Editing a minibinder against chorismate mutase

The target is chorismate mutase from Acidobacteriota.

Target sequence: MNIEDWRAEIDSVDDELLSLINKRARLAVEVGILKRAAGIPITDPEREREVLTRLSRVNDGPLDEEAVQKLFRQIIHESRQIEIRLSEVATTPSSSREPTQDFISHQFSEDVS

Starting binder sequence: SPAERERAFFREALGVIDELISRVRNDGMSSAEAAERFLAKLREGENIISNRQYLALSERFLRDLGEAQAQ

In silico complex, binder last:
Amino acid sequence: MNIEDWRAEIDSVDDELLSLINKRARLAVEVGILKRAAGIPITDPEREREVLTRLSRVNDGPLDEEAVQKLFRQIIHESRQIEIRLSEVATTPSSSREPTQDFISHQFSEDVS
Amino acid sequence: SPAERERAFFREALGVIDELISRVRNDGMSSAEAAERFLAKLREGENIISNRQYLALSERFLRDLGEAQAQ
């Protein structure tokens, strides 16, 4: 097996990793929607601590605990930015911009079929 | 075609949002139940619509829900 074979394997792992990170972000957004509908605060520092503690406990390397903590804090941070943006939209009066229409227009004009 | 399925689903999901919000306003449906039903609909589209469309539907639902709660 040559270096190019190893790089292809890493590329495949990166594809899976990206997919899982986005799936995690979507689940976090969905929990946030449920929390907002129920009047529960979106921010949950205790849950974040639990996630990081569990990951440190099950981590078998080669990444060390500090590396795992830094990576997952960033993943959680990026998911929170999506939730914050959604919260800002929910508090904006309906007489403001209609982002749904703009998003639809941009999305369909980018499609090549 | 995939693009036609995508558009049809997005339109259908917008209709579901309108129905759920009407039930919150007029029929005593709780905001929590509306959110659960909305998320169930979104998951039907997991392999049909893009993440950008998923977020757009979520923004629309949260905006309309917030307006309904303010009444």
């Amino acid at each position: 097996m040559n270096i190019e074979d190893w790089r292809a394997e890493i590329d495949s792992v990166d594809d899976e990793l990206l997919s899982l990170i986005n799936k995690r972000a979507r689940l976090a957004v969905e929990v946030g929607i449920l929390k907002r509908a129920a009047g529960i605060p979106i921010t949950d520092p205790e849950r974040e601590r639990e996630v990081l503690t569990r990951l440190s406990r099950v981590n078998d390397g080669p990444l060390d605990e500090e590396a795992v903590q830094k990576l997952f804090r960033q993943i959680i941070h990026e998911s929170r930015q999506i939730e914050i943006r959604l919260s800002e939209v929910a508090t904006t009066p309906s007489s403001s911009r209609e982002p749904t229409q703009d998003f639809i227009s941009h999305q369909f004009s980018e499609d090549v079929s | 075609s995939p693009a036609e399925r995508e558009r049809a689903f997005f339109r259908e999901a917008l209709g579901v949002i309108d129905e759920l919000i009407s039930r919150v306003r007029n029929d005593g449906m709780s905001s929590a139940e509306a959110a659960e039903r909305f998320l169930a609909k979104l998951r039907e589209g997991e392999n049909i619509i893009s993440n950008r469309q998923y977020l757009a539907l979520s923004e629309r639902f949260l905006r309309d829900l917030g307006e309904a709660q303010a009444q």

All structures and binding outcomes here are computed predictions, and none has been measured in an experiment.

Suppose the first round swaps E6Y/L39W into the starting binder. Would that be an upgrade for binding? No, it is a large predicted downgrade. The binder's L39 rests against target E30, I33 and L34, while its E6 has no stable partner. The edited binder cannot be placed reliably on the target. Tryptophan may be too bulky for the leucine's site, but the two edits cannot be judged separately.

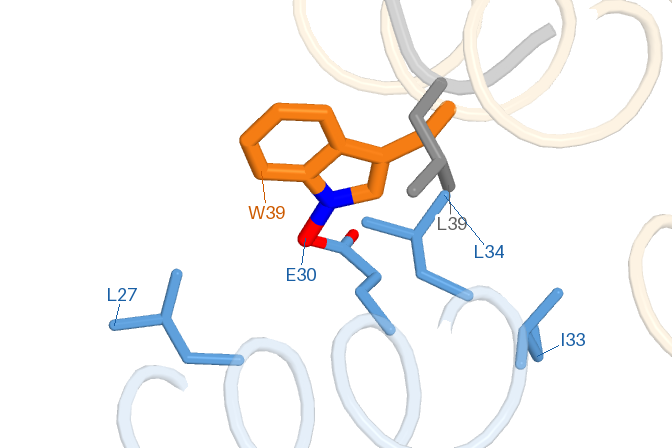
Binder edit L39W is shown with the old side chain in gray, the new one in orange and target L27, E30, I33 and L34 in blue. Each close-up shows one of several predicted models, with close polar atoms joined by dashes; the description keeps to bonds found in a majority of the models.

Would L39N/Y54V strengthen the starting binder's grip? No, the predicted grip weakens. Binder N39 hydrogen bonds to the backbone of target E30 but gives up I33 and L34. Binder V54 only leans on target R26, losing the tyrosine's hydrogen bonds to E30 and the R26 backbone. The binder's A35 and F38 pick up nonpolar contacts nearby, apparently too little to compensate.

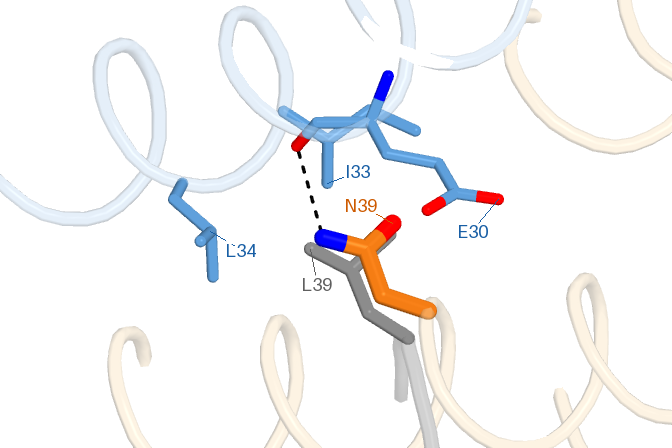
Binder edit L39N appears with target E30, I33 and L34.

In which direction does Y54H shift affinity? Upward, by prediction, and this design becomes the current lead. In the binder's third helix, histidine keeps the hydrogen bond to target E30 and lies against R26, V29 and E30, though the bond to the R26 backbone goes. Binder F38, N51 and L55 also settle against target I33, R26 and L86, respectively. The smaller polar ring may let the surfaces fit more closely.

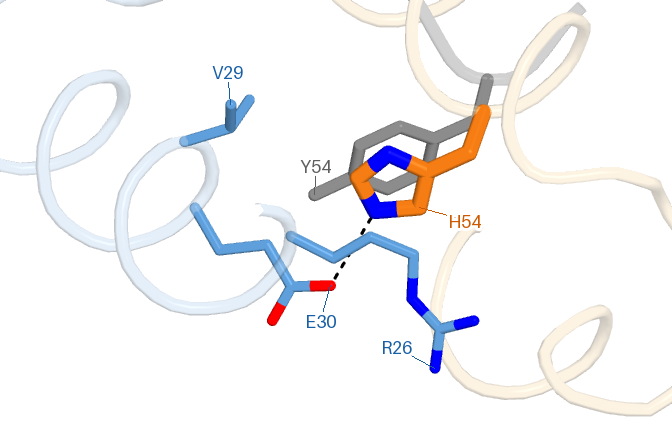
Binder edit Y54H is drawn beside target R26, V29 and E30.

How would you describe the impact of R7N on binding? Negligible in the prediction, so the current lead stays. In that lead, R7 of the binder's first helix holds no lasting contact with the target, and asparagine makes none either. Binder N51 stops resting against target R26, at no evident cost.

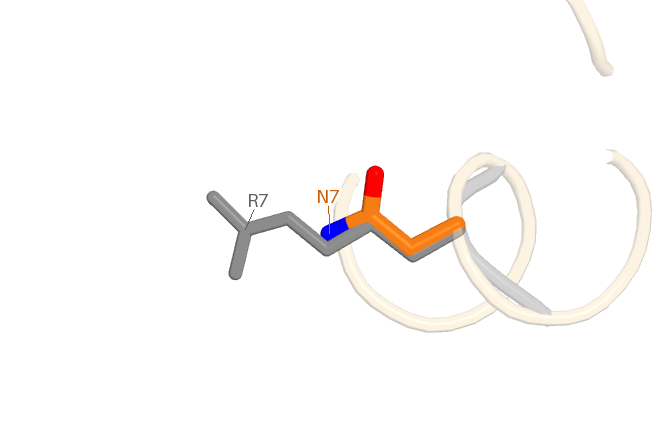
Binder edit R7N is shown with the old binder laid onto the new pose and no target residue near enough to draw.

Does E59V hurt binding? No, predicted binding is essentially unchanged, and the edit is not kept. Binder E59, in the third helix, lies against target L86 and V89, whereas valine meets T100 and F103. Binder N51 and R52 also reach target F108, and binder L55 reaches target F103. One set of contacts seems to stand in for another.

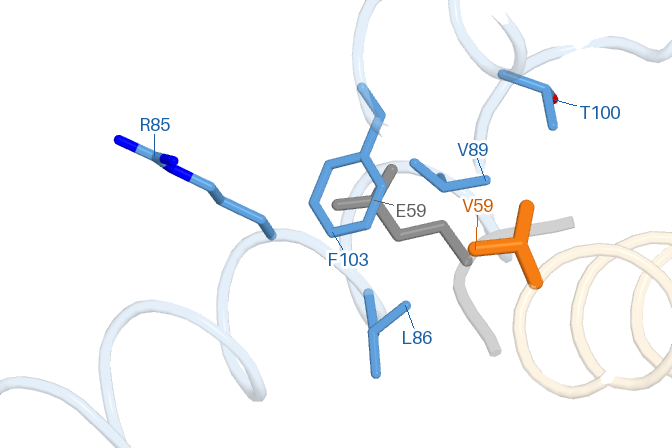
Binder edit E59V is shown among target L86, V89, T100 and F103.

Does E36K/N51E weaken binding? Yes, it is predicted to. Binder position 36 only grazes target L34 with either charge. Binder N51, however, hydrogen bonds to target R26 and rests against it, while glutamate hardly reaches R26 or N22. That loss is the likelier cause, though the edits come together. An acidic side chain near an arginine does not guarantee a salt bridge.

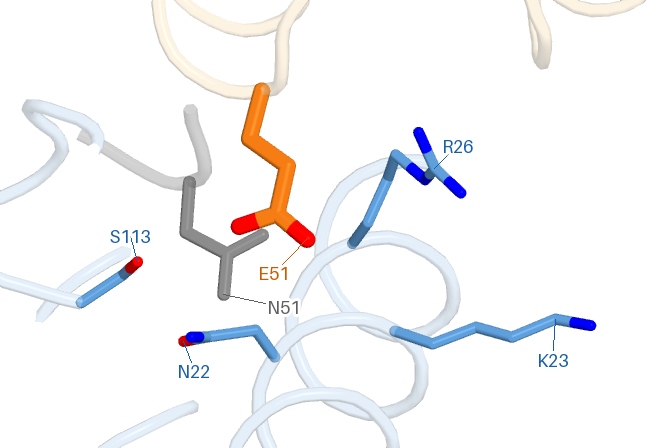
Binder edit N51E appears with target N22, K23 and R26.

Suppose the binder receives H54E/F61M. Would that be an upgrade? No, the prediction is a steep downgrade. In the current lead, binder H54 hydrogen bonds to target E30 and binder F61 covers target I33. The variant has no trustworthy bound arrangement, so its contacts cannot be read. Glutamate might repel target E30, and flexible methionine might cover I33 less well than a ring.

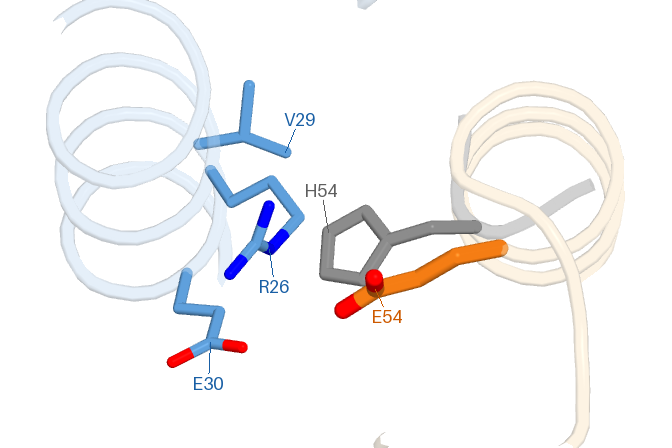
Binder edit H54E is drawn with target R26, V29 and E30.

Would L39V/H54Y strengthen the grip? No, modelled binding stays roughly where it was, and the current lead stands. Binder V39 meets target E30, I33 and L34, just as leucine does. The restored tyrosine regains its hydrogen bond to the target R26 backbone, while binder N51 loses its packing against R26. Since histidine ranks above tyrosine as a single edit, valine may be offsetting a cost here.

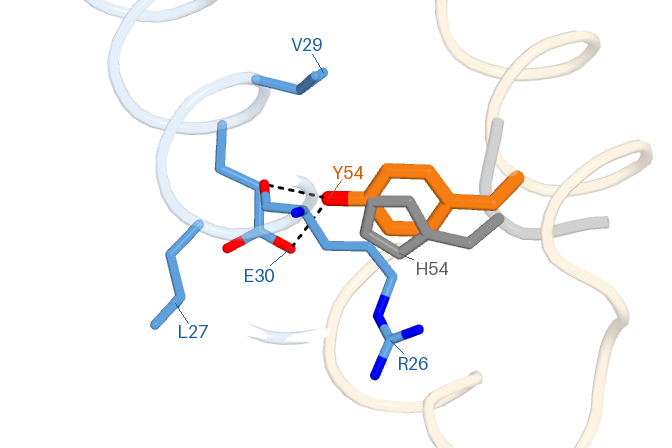
Binder edit H54Y is shown beside target R26, L27, V29 and E30.

Which way does L62F/R63W move affinity? Downward; predicted affinity drops. Binder L62 sits among target I33, R36 and L86, and phenylalanine additionally reaches G32 and A90. Binder W63 keeps the arginine's contact with target V89 but loses P99. The ring at position 62 may crowd its site, although this round cannot separate that from the change next door.

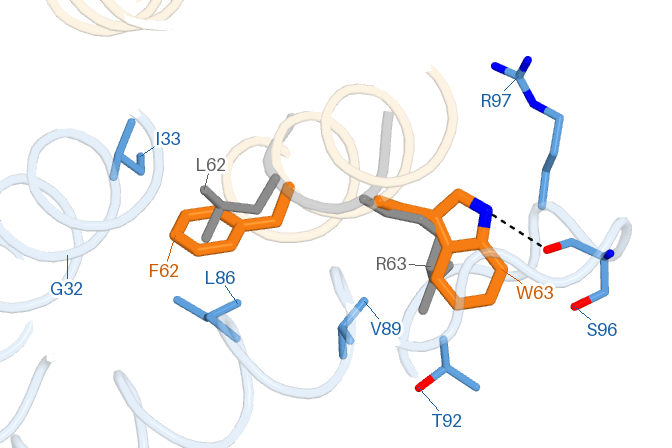
Binder edits L62F/R63W appear with target G32, I33, L86 and V89.

What impact does N51Q/E67R have on binding? A strongly negative one, by prediction. The longer glutamine at binder position 51 moves its hydrogen bond and packing from target R26 to N22. Binder E67 only brushes target S94, and arginine finds no stable partner. Binder L62 also loses touch with target R36. Leaving target R26 again accompanies a decline, though the charge reversal may contribute.

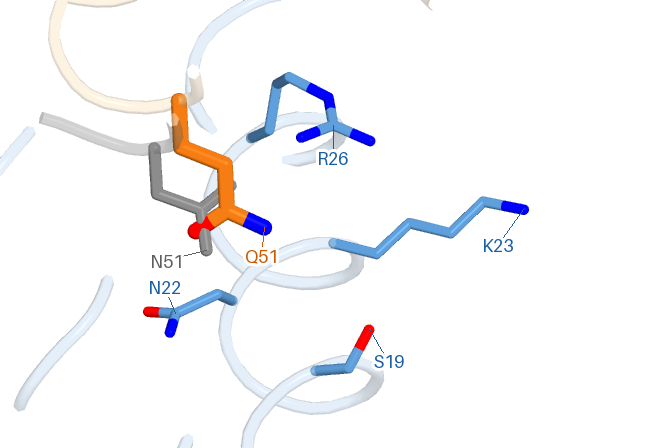
Binder edit N51Q is drawn with target S19, N22, K23 and R26.

Does L62Y hurt binding? Yes, it hurts predicted binding. Tyrosine retains the leucine's contacts with target I33, R36 and L86, adds A90, and hydrogen bonds to the backbone of G32 and I33. These added contacts do not explain the decline. Perhaps the ring is too large for the site, or burying its hydroxyl costs more than the bonds repay.

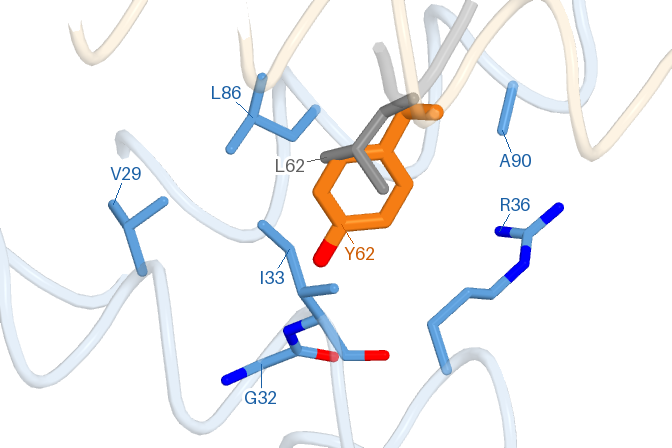
Binder edit L62Y is shown among target G32, I33, R36, L86 and A90.

Does F10Q weaken binding? No, computed binding looks unaffected, and the current lead is retained. Binder F10, in the first helix, lies against target I104, while glutamine has no lasting contact. Binder R63 also comes near the similarly charged target R97. The phenylalanine's nonpolar contact therefore seems dispensable.

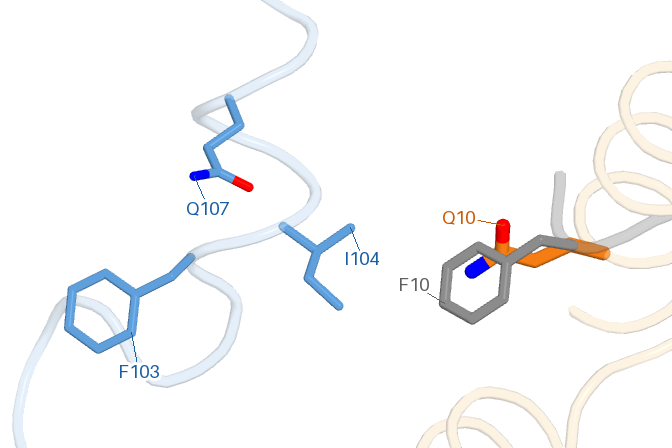
Binder edit F10Q appears with target F103, I104 and Q107.

Suppose F10Y/L62W is swapped in. Would binding get an upgrade? No, a large downgrade is predicted. Binder Y10 only skims target I104. Binder W62 spreads beyond the leucine's partners to target G32, I42, E83, S87 and A90, and makes a backbone hydrogen bond with R36. Because losing the I104 contact is tolerated in the previous round, excess bulk at binder position 62 is the stronger suspect.

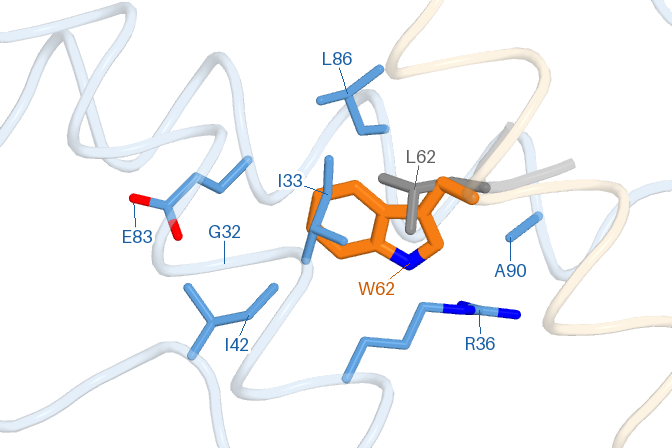
Binder edit L62W is drawn among target I33, R36, I42, E83 and L86.

Would Q53A/Q69E strengthen the binder's grip? Yes, it strengthens predicted binding, and both edits join Y54H in the current lead. Binder Q69 scarcely reaches target R36, but negatively charged glutamate forms a salt bridge with it. Binder position 53 trades a faint contact with target Q107 for one with F108, which binder F10 now meets too. The salt bridge is a plausible cause, but neither edit is tested alone.

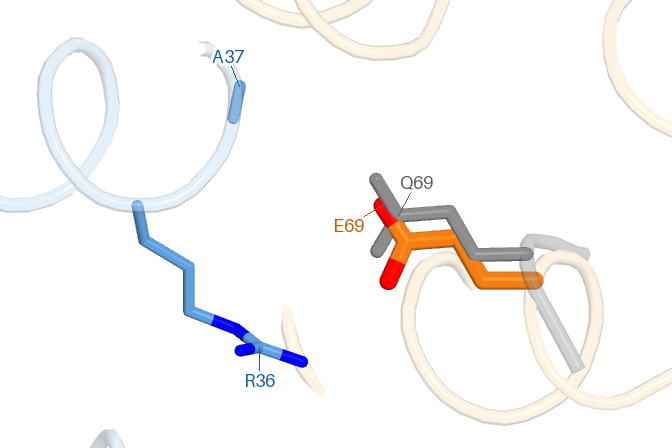
Binder edit Q69E is shown beside target R36 and A37.

In which direction does L14R/L39Y shift affinity? Downward, according to the prediction. Binder L14 has no stable contact, and arginine merely grazes target Q101. Binder Y39 adds target I33 to the leucine's E30 and L34. Elsewhere, binder A32 engages target A37 and A38, while binder E67 loses a hydrogen bond to target S94. The contacts give no clear explanation, although an aromatic ring at binder position 39 again accompanies a drop.

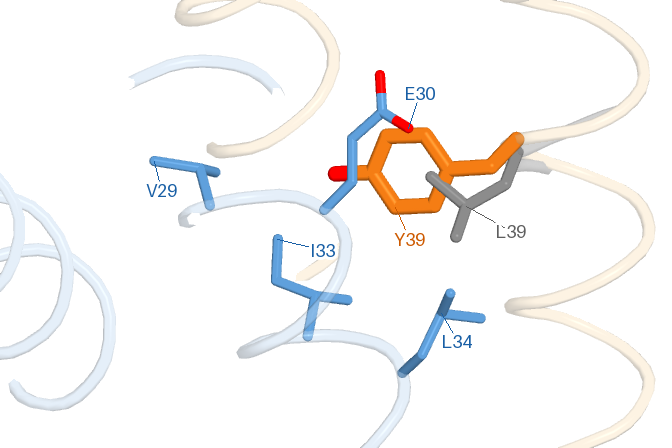
Binder edit L39Y appears with target V29, E30, I33 and L34.

How would you describe the impact of R7K? It is predicted to be negligible, and arginine stays. In the current lead, binder R7 rests on target D111 and hydrogen bonds to its backbone. Lysine keeps the charge but holds neither contact, suggesting that this attachment to a target loop contributes little.

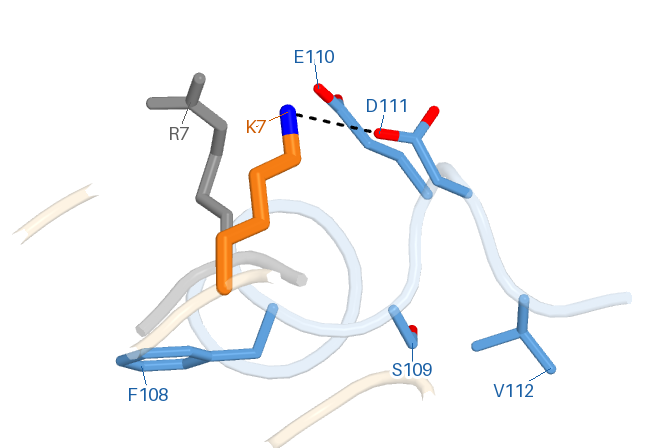
Binder edit R7K is drawn with target F108, E110 and D111.

Does R63K/E67D hurt binding? No, modelled binding is essentially unchanged, and the pair is not carried forward. Binder R63 lies against target V89 and S94, whereas lysine sits by the positively charged R97. Binder E67 hydrogen bonds to target S94, while the shorter aspartate only brushes R97. The bonds to this target loop appear expendable too.

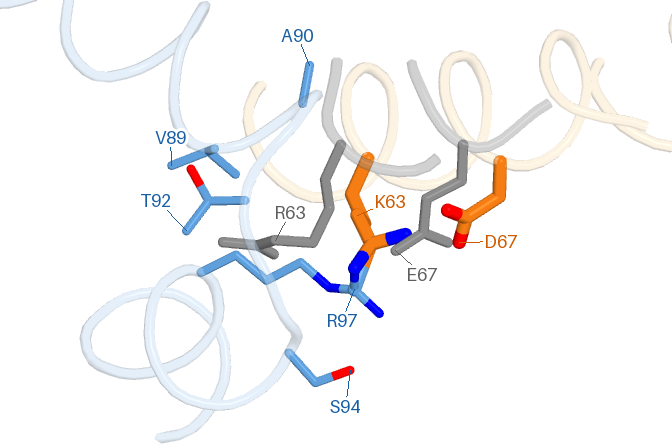
Binder edits R63K/E67D are shown with target V89, T92, S94 and R97.

Does F38L/E59I weaken binding? No, predicted binding looks unaffected, and the current lead holds. Binder position 38 loosens its contact with target I33, and binder position 59 does the same with target L86. Binder R63 loses target V89, and binder E67 loses a bond to target S94. A new backbone hydrogen bond between binder I49 and target R26 may compensate, or the lost contacts may simply matter little.

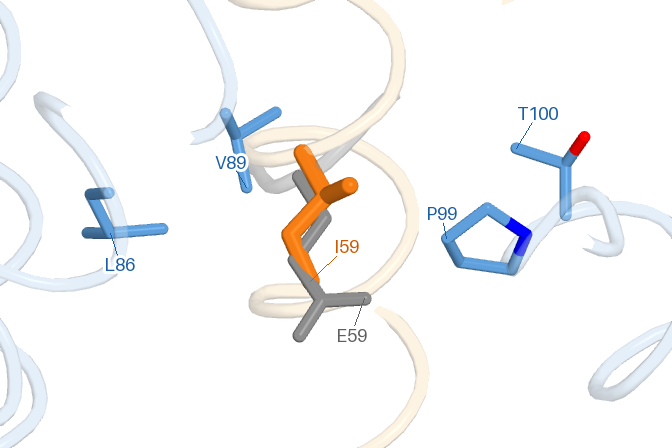
Binder edit E59I appears among target L86, V89, P99 and T100.

Suppose A32Q/L39V goes in. Would that be an upgrade? Yes, a predicted upgrade, and both edits enter the current lead. In the binder's second helix, V39 meets target I33 as well as the leucine's E30 and L34, while binder Q32 only skims target A37 and A38. Binder E36 gains target L34, binder I49 makes a backbone hydrogen bond with target R26, and binder S31 leaves target A37. Compact valine may seat the helix better, which fits the L39V/H54Y round, but glutamine could share the credit.

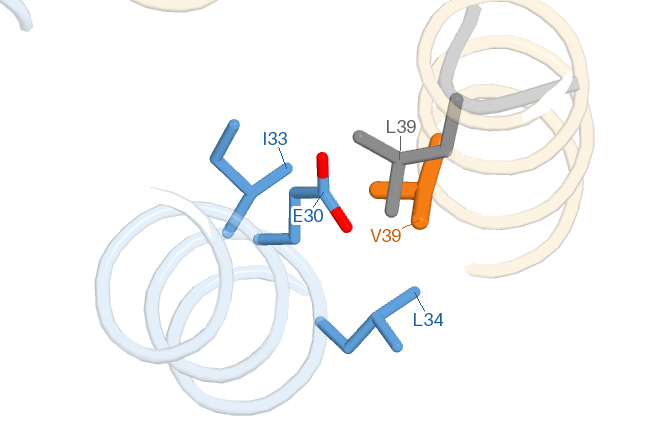
Binder edit L39V is drawn beside target E30, I33 and L34.

The best design overall carries A32Q/L39V/Q53A/Y54H/Q69E. It ranks far above the start in predicted binding, and its interface is modelled with confidence.

Final binder sequence: SPAERERAFFREALGVIDELISRVRNDGMSSQEAAERFVAKLREGENIISNRAHLALSERFLRDLGEAEAQ

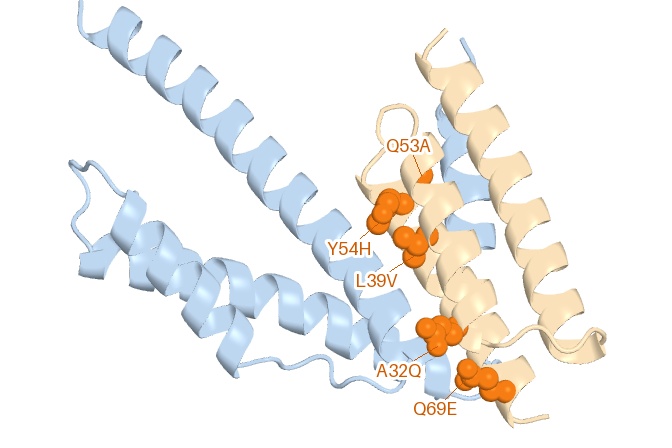
The whole final complex shows the target in pale blue, the binder in pale orange and the side chains that differ from the start as orange spheres.

The predictions favor a binder whose second and third helices cover target I33, L34 and L86 with nonpolar side chains of modest size, while offering polar partners to target R26, E30 and R36. At binder position 39, that means valine or leucine; variants with asparagine or an aromatic ring there rank lower, always alongside another edit. At binder position 62 it means leucine, since every aromatic replacement accompanies a decline despite touching more of the target.

Among the polar positions, the predictions favor histidine at binder position 54, hydrogen bonded to target E30, the only gain traced to a single edit. The best design also keeps binder N51 on target R26, and salt bridges from binder R43 to target E30 and from binder E69 to target R36. Binder positions 7, 10 and 59 look more forgiving. The edits to avoid appear to be those that add bulk at binder positions 39 or 62, put valine or glutamate at 54, or draw position 51 away from target R26.